Designing a nanobody against a CopY family transcriptional regulator

How does a protein grip a surface where helices meet loops, and where leucine, alanine and proline lie among lysine, glutamate and glutamine? Nonpolar groups gain from being covered, while polar groups need partners to replace the water they lose. This is the problem posed by a site on a bacterial CopY family transcriptional regulator. All structures and binding outcomes here are computed, not measured.

Target sequence: MKRLPDTELEVMKALWKLGADTPRAALDQALEDFGWASNTVNTYLARLAEKGFVSVRREGKSNRYTPLVSQEDYLAFDSRSVLSRLYGSSPRNFVAALARTGLKRQDLDELRSLLDQLEEDTKA

Starting nanobody: QLQLVESGGGLVQAGGSMRLSCAASRNIDDYSVGWHRQAPGKQRELVAKIADDFTYYADSVKGRFTISRDNTKNTVYLQMNSLKVEDTAVYYCAANSRNTPPAYWGQGTQVTVSS

The two are predicted to dock like this:
Amino acid sequence: MKRLPDTELEVMKALWKLGADTPRAALDQALEDFGWASNTVNTYLARLAEKGFVSVRREGKSNRYTPLVSQEDYLAFDSRSVLSRLYGSSPRNFVAALARTGLKRQDLDELRSLLDQLEEDTKA
Amino acid sequence: QLQLVESGGGLVQAGGSMRLSCAASRNIDDYSVGWHRQAPGKQRELVAKIADDFTYYADSVKGRFTISRDNTKNTVYLQMNSLKVEDTAVYYCAANSRNTPPAYWGQGTQVTVSS
């Protein structure tokens, strides 16, 4: 799996929201605020298809798009990549860096709750 | 497991209105919910979709159909106005999490528009 440029990631985020077998018109509507020309969106979709992120199915006069990589899998990959590149593969180093950004009590409570949930999952 | 139950279908004359409901078995705030339809001899098509504050409508229904969500009832609605005979189809509610492709589907509700 390959890390995506920001533009291609925005296309994937729209597809993850819209789901499988998305007609091109729905994708165009979801991407409207970026102001991209149609041929620009075509280029991003072609790159995503070549990278194995999207499948394309022709139906009549239009194409339909399906994400082949789930958002959860991409986020897990991206997180591992960032940890490896910048944090020595250490979750502790990453959390320490986040703490320097000024974590609030609410953030700490949410993280604690998540860690408790993860402990229950690993006991299974 | 998410279960979806459609209701509100039936027979209506052309030019009439009908409201479909899709009731979910649990909270659907994190789901995208869409209405699909399948006419006899045709492939199933996405008609309308709601995801957070985003809505999509197929060109064939734009301006006539309105999708909405009531989070307090875990229910999504499709208001269908100015109905045409070509709107006759089985209408399916489908929901997908942010992790495509598993979508949850209802059993469908028949809408028949008579001239």

Numbering runs sequentially along each chain, not by an antibody scheme. Each round makes substitutions in the binding loops (CDRs) of the best design so far and is compared with that design. The contact partners named are always target residues.

1. In CDR3, Asn96 grazes the target's Leu18 and Gly19, while Asn99 packs against and hydrogen-bonds to Glu72. If you try Asn96 to Asp and Asn99 to His, what outcome for binding do you anticipate? Prediction: an improvement, and both are kept. Asp96 rests on Gly19 and hydrogen-bonds to the Ala20 backbone, while His99 only brushes Ser70 and Glu72. The backbone of binder Thr55 gains a bond to Gln29. The new bonds may outweigh the lost one.

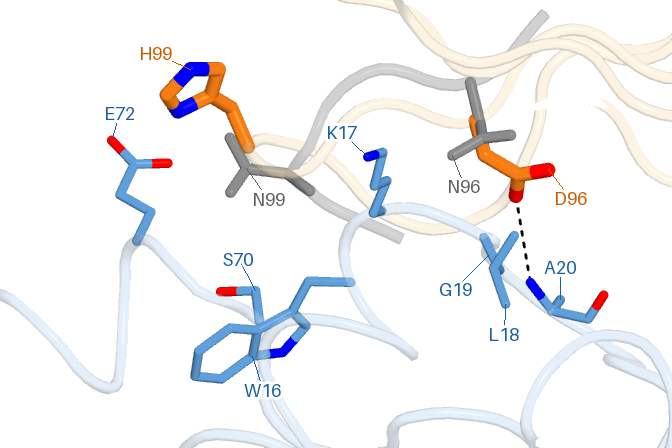
Asn96 to Asp and Asn99 to His near Gly19, Ala20 and Glu72, with old side chains gray, new ones orange and target residues blue. The close-ups each come from a single predicted structure, whose polar contacts are dashed; a bond that most other predictions lack is treated as absent in the text.

2. His99 makes only light contact, and neighboring Pro101 and Pro102 have no steady partner. Will His99 to Tyr, Pro101 to Gly and Pro102 to Ala worsen binding? Prediction: no, it is far better, and all three carry forward. Tyr99 forms backbone-to-backbone hydrogen bonds with Gln71 and Glu72 and packs against both and Leu75. Binder Ser32 gains packing on Leu18. Gly101 and Ala102 make no lasting contact, but removing the prolines may let the loop settle.

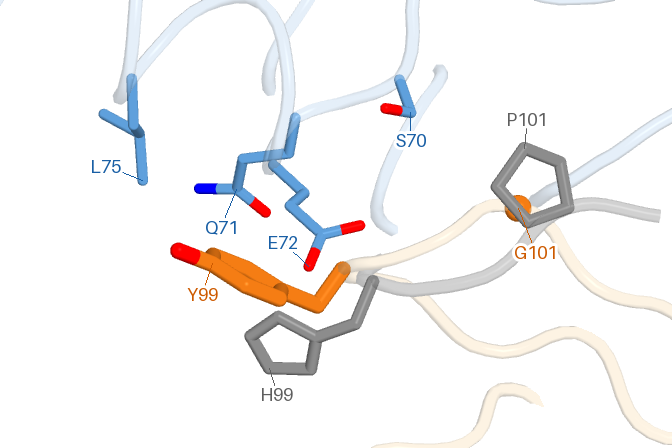
His99 to Tyr and Pro101 to Gly, with target Gln71, Glu72 and Leu75.

3. Lys49 in CDR2 lies against Leu18 and bonds to its backbone, while Tyr99 covers Gln71, Glu72 and Leu75. Would Lys49 to Ile with Tyr99 to Ala outcompete the best design so far? Prediction: no, it plausibly loses. Ile49 scarcely reaches Leu18, and Ala99 keeps the backbone bonds without the packing. Either loss could be responsible.

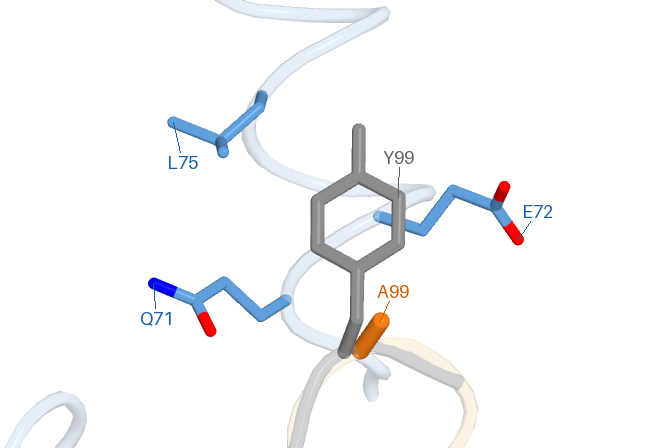
Tyr99 to Ala beside target Gln71, Glu72 and Leu75.

4. Ser32 in CDR1 bonds to the Leu18 backbone, Thr55 in CDR2 to Gln29, and Tyr99 to Gln71 and Glu72. What do you expect from Ser32 to Ala, Thr55 to Pro and Tyr99 to Arg? Prediction: a decline. Ala32 loses its hydrogen bond, Pro55 keeps its own, and binder Lys49 and Phe54 lose packing. Arg99 gives up Gln71 and Leu75, and its salt bridge to Glu72 apparently cannot compensate.

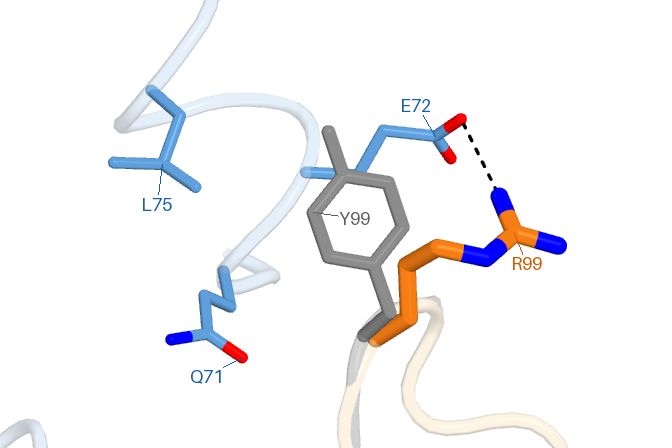
Tyr99 to Arg beside target Gln71, Glu72 and Leu75.

5. Arg98 in CDR3 leans on Trp16 and Lys17, and Tyr99 on the helix bearing Glu72. Will Arg98 to Asn with Tyr99 to Glu bind worse? Prediction: yes, far worse. No reliable bound arrangement emerges. Repulsion between Glu99 and target Glu72 is one possible cause.

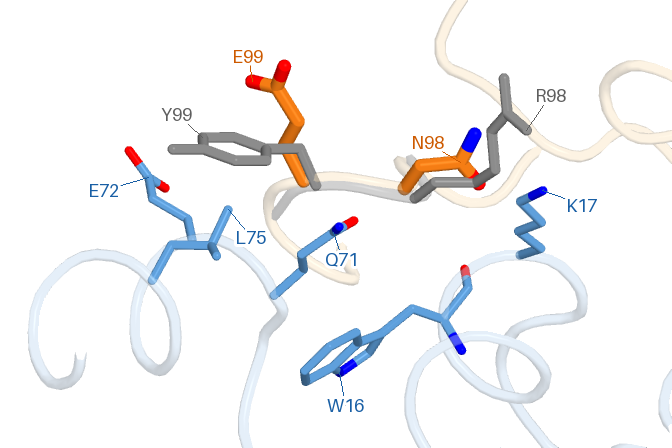
Arg98 to Asn and Tyr99 to Glu, with target Trp16, Lys17 and Glu72.

6. In CDR2, Ala51 touches Lys17 and Tyr56 covers Ala25 and Ala26, while CDR3's Tyr99 holds the Glu72 helix. Would Ala51 to Tyr, Tyr56 to Ile and Tyr99 to Val beat the best design so far? Prediction: no, the variant loses heavily. It cannot be placed with confidence, perhaps because of crowding at position 51 or the loss of two aromatic contacts.

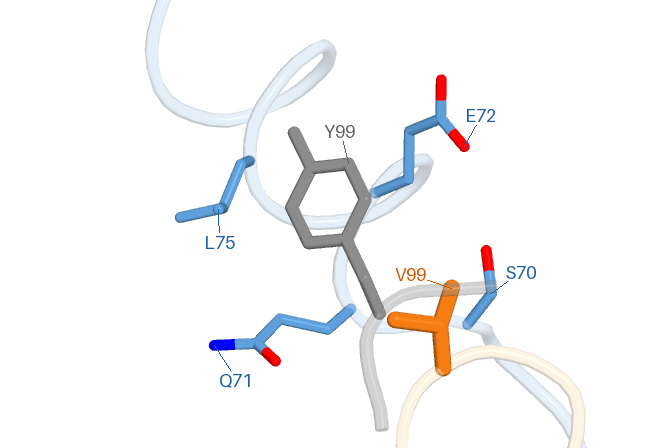
Tyr99 to Val beside target Gln71, Glu72 and Leu75.

7. Lys49 bonds to the Leu18 backbone, and Ala51 sits against Lys17. What should Lys49 to Met with Ala51 to Glu do to binding? Prediction: a large decline. The modelled complex is uncertain, but methionine cannot donate lysine's hydrogen bond, and glutamate may not fit despite the target's nearby positive charge.

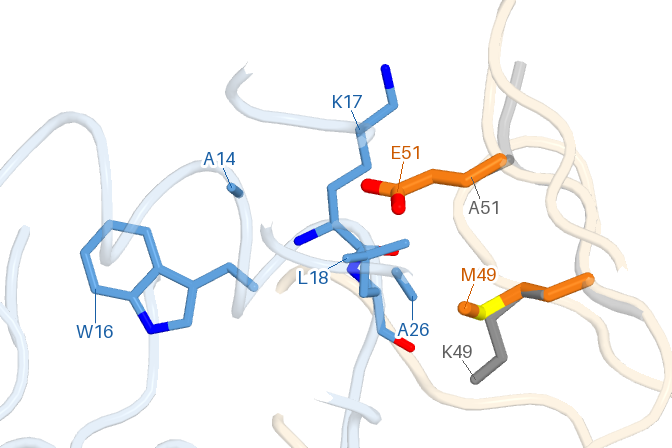
Lys49 to Met and Ala51 to Glu, overlaid on the earlier pose near target Lys17 and Leu18.

8. Phe54 in CDR2 contacts Leu18, Gln29 and Ala30, Asp96 meets Gly19, and Tyr99 lies along the Glu72 helix. Will Phe54 to Tyr, Asp96 to Lys and Tyr99 to His weaken binding? Prediction: yes, greatly. Without a trustworthy structure, the added hydroxyl, reversed charge and smaller ring all remain suspects.

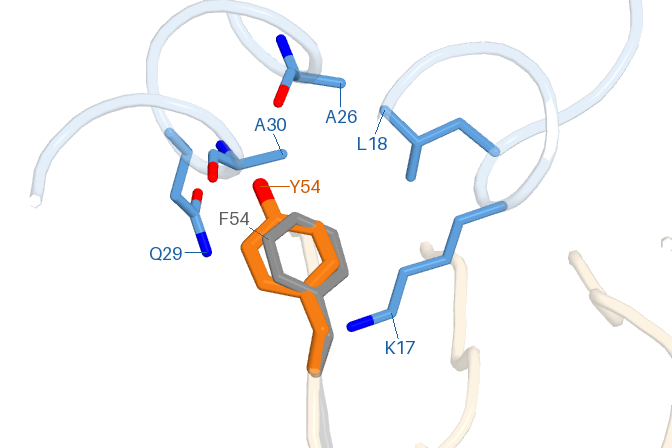
Phe54 to Tyr, overlaid on the earlier pose near target Leu18, Gln29 and Ala30.

9. Arg98 touches Trp16 and Lys17, and Tyr99 bonds to Gln71 and Glu72. Would Arg98 to Asn with Tyr99 to Pro win a competition for the target? Prediction: no, it falls far behind. Asn98 retains both contacts, but Pro99 keeps only the Glu72 backbone bond. Proline lacks both an amide hydrogen and an aromatic ring, which probably contributes.

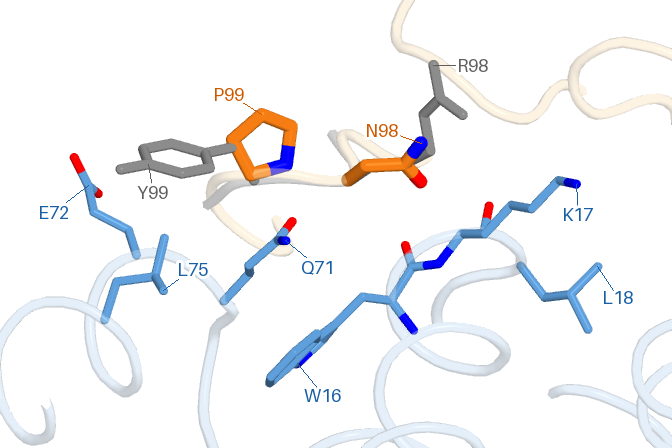
Arg98 to Asn and Tyr99 to Pro, with target Trp16, Lys17, Gln71 and Glu72.

10. Ser32 touches and hydrogen-bonds to Leu18, while Phe54 spans Leu18, Gln29 and Ala30. What do you anticipate from Ser32 to Ala with Phe54 to Leu? Prediction: an improvement, and both are kept. Ala32 still touches Leu18, and Leu54 retains Gln29 and Ala30. Contacts are lost here and elsewhere, so they do not explain the gain.

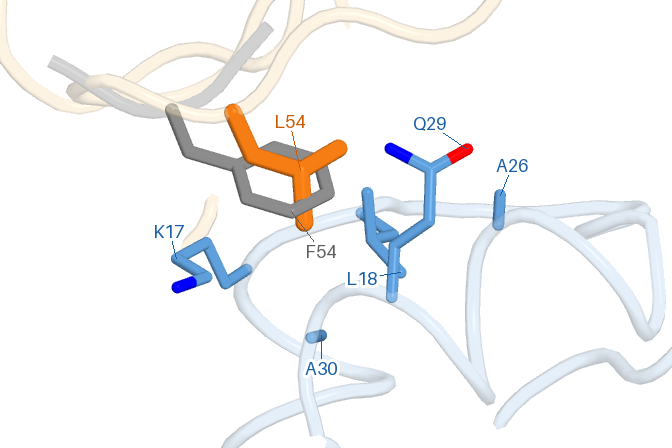
Phe54 to Leu beside target Leu18, Gln29 and Ala30.

11. Leu54 rests on Gln29 and Ala30, and Thr100 in CDR3 skims Ser70 and Glu72. Will Leu54 to Val with Thr100 to Val bind worse? Prediction: yes, far worse. Val54 adds Leu18, Val100 stays peripheral, and other contacts appear, but binder Tyr99 loses its backbone bond to Gln71. That loss may matter, though the contacts hardly account for so large a drop.

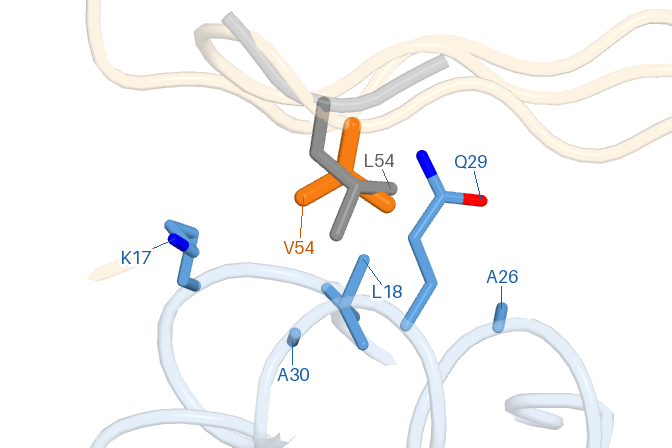
Leu54 to Val beside target Leu18, Gln29 and Ala30.

12. Tyr56 now lies on Pro23 and Ala26, and Thr100 just reaches Ser70 and Glu72. Would Tyr56 to Lys with Thr100 to Arg outcompete the best design so far? Prediction: no, it loses by a wide margin. No convincing complex forms in the model. Lysine may be a poor replacement for a ring on this nonpolar patch.

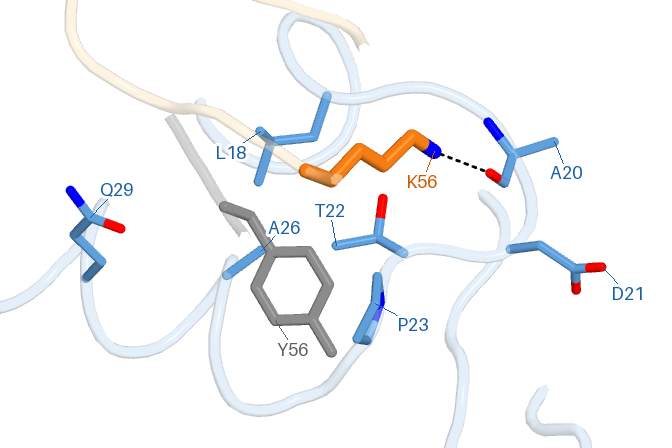
Tyr56 to Lys beside target Pro23 and Ala26.

13. Thr55 bonds to Gln29, Arg98 contacts Trp16 and Lys17, and Tyr99 grips the Glu72 helix. What follows from Thr55 to Lys, Arg98 to Asn and Tyr99 to Asp? Prediction: a steep decline. The binding geometry is unresolved. As in round 5, an acid at position 99 may repel target Glu72.

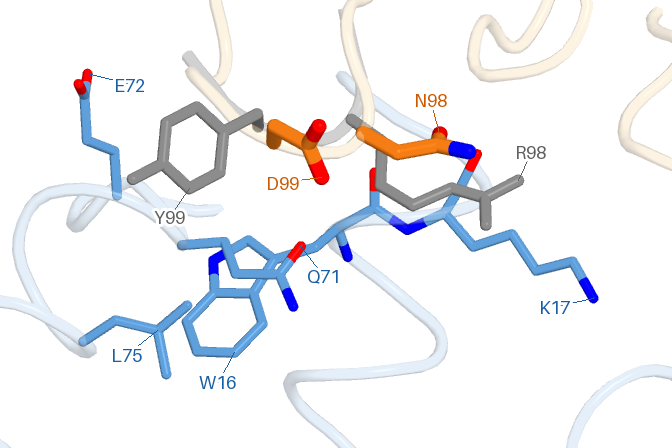
Arg98 to Asn and Tyr99 to Asp, with target Trp16, Lys17 and Glu72.

14. Thr55 reaches Gln29 through its backbone, Ser97 in CDR3 has no steady partner, and Arg98 lies on Trp16 and Lys17. Will Thr55 to Lys, Ser97 to Asp and Arg98 to Gln worsen binding? Prediction: no, it is better, and all three carry forward. Lys55 preserves the backbone bond, Asp97 stays free, and binder Ala51 gains Leu18. Gln98 keeps the packing and adds a hydrogen bond to the Lys17 backbone, a plausible but unisolated source of the gain.

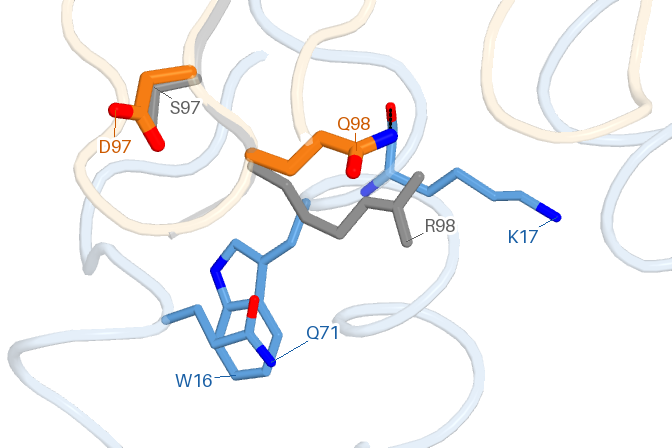
Ser97 to Asp and Arg98 to Gln, with target Trp16, Lys17 and Gln71.

15. Ala51 and Asp52 in CDR2 both touch Lys17, while Asp96 engages Gly19 and Ala20. Would Ala51 to Lys, Asp52 to Arg and Asp96 to Glu beat the best design so far? Prediction: no, the variant trails badly. Its placement is uncertain. Longer, positive side chains may crowd and repel target Lys17.

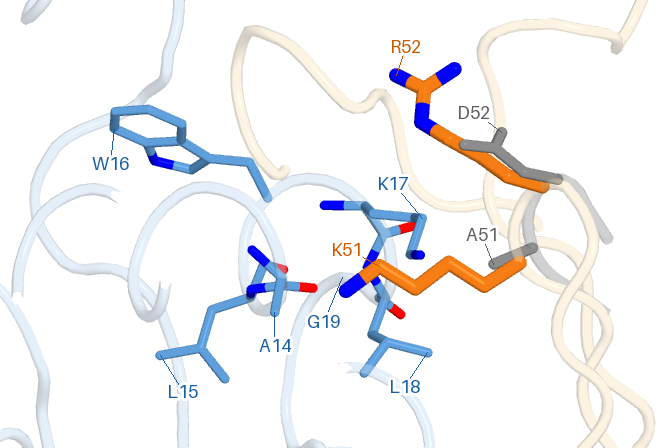
Ala51 to Lys and Asp52 to Arg, overlaid on the earlier pose near target Lys17 and Leu18.

16. Lys49 bonds to the Leu18 backbone, Gln98 to that of Lys17, and Ala51 nestles against both partners. What do you expect from Lys49 to Tyr, Ala51 to Trp and Gln98 to Asn? Prediction: a large decline. No dependable pose is found, as with every enlargement of Ala51. Space there seems tight, although other substitutions always accompany the change.

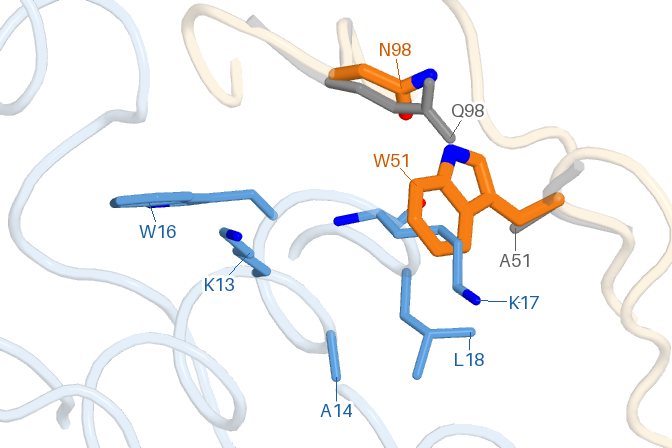
Ala51 to Trp and Gln98 to Asn, overlaid on the earlier pose near target Trp16, Lys17 and Leu18.

17. Gln98 bonds to Lys17, Tyr99 packs against Gln71 and Glu72, and Gly101 lacks a stable contact. Will Gln98 to Asn, Tyr99 to Thr and Gly101 to Leu make binding worse? Prediction: yes, worse. The shorter Asn98 loses the hydrogen bond, and Thr99 keeps only its backbone bonds. Leu101 finds new packing from Pro67 through Ser70, apparently too little to compensate.

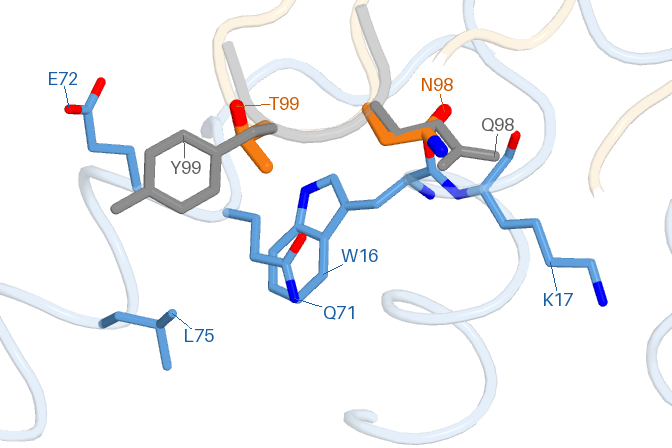
Gln98 to Asn and Tyr99 to Thr, with target Lys17, Gln71 and Glu72.

18. Lys55 bonds to Gln29, Tyr56 covers Pro23 and Ala26, and Ala103 in CDR3 has no regular partner. Would Lys55 to Thr, Tyr56 to Phe and Ala103 to Thr outcompete the best design so far? Prediction: plausibly not; they look evenly matched, so none is kept. Thr55 retains the bond, Phe56 adds Ala25, and Thr103 brushes Ala20, while binder Asp96 loses its Ala20 bond and Leu54 its Leu18 contact. Gains and losses may cancel.

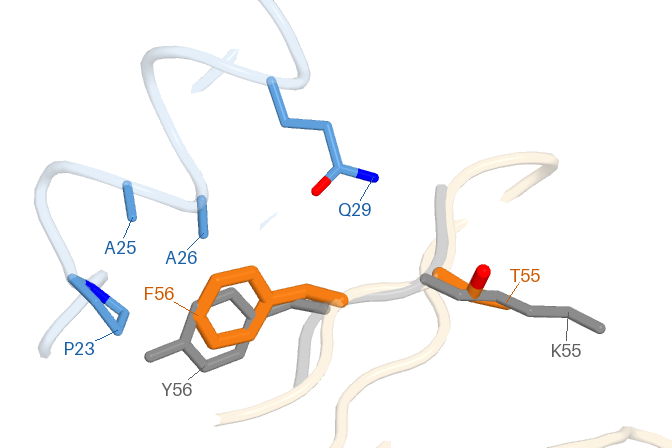
Lys55 to Thr and Tyr56 to Phe, with target Pro23, Ala25, Ala26 and Gln29.

The overall best design comes from round 14 and retains what rounds 1, 2 and 10 established. It is predicted to bind far better than the starting nanobody, with a confidently modelled interface.

Final nanobody: QLQLVESGGGLVQAGGSMRLSCAASRNIDDYAVGWHRQAPGKQRELVAKIADDLKYYADSVKGRFTISRDNTKNTVYLQMNSLKVEDTAVYYCAADDQYTGAAYWGQGTQVTVSS

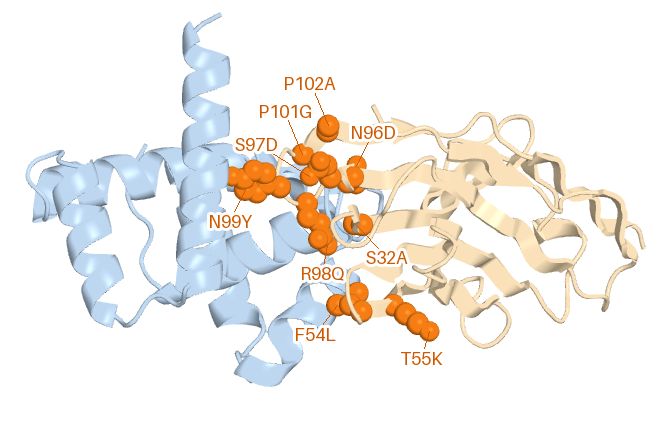
The final complex, with the target pale blue, the binder pale orange and side chains that differ from the start as orange spheres.

The predictions favor a binder that hydrogen-bonds to this target's backbone. The polar side chains of binder Gln98, Lys49 and Asp96 reach the main chain at Lys17, Leu18 and Ala20, respectively. Binder Tyr99, in a loop relieved of two prolines, pairs its backbone with Gln71 and Glu72 while packing against them.

For the remaining packing, the predictions favor small alanines at binder positions 32 and 51 against Leu18, leucine at 54 against Gln29 and Ala30, and an aromatic ring at 56 over Pro23 and Ala26, with framework Leu46 also on Pro23. Position 55 bonds through its backbone and accepts threonine or lysine.

They disfavor enlarging binder Ala51, replacing Lys49, putting asparagine at 98, and giving up Tyr99, particularly for an acid or proline. Because every round combines substitutions, each of these preferences remains an inference.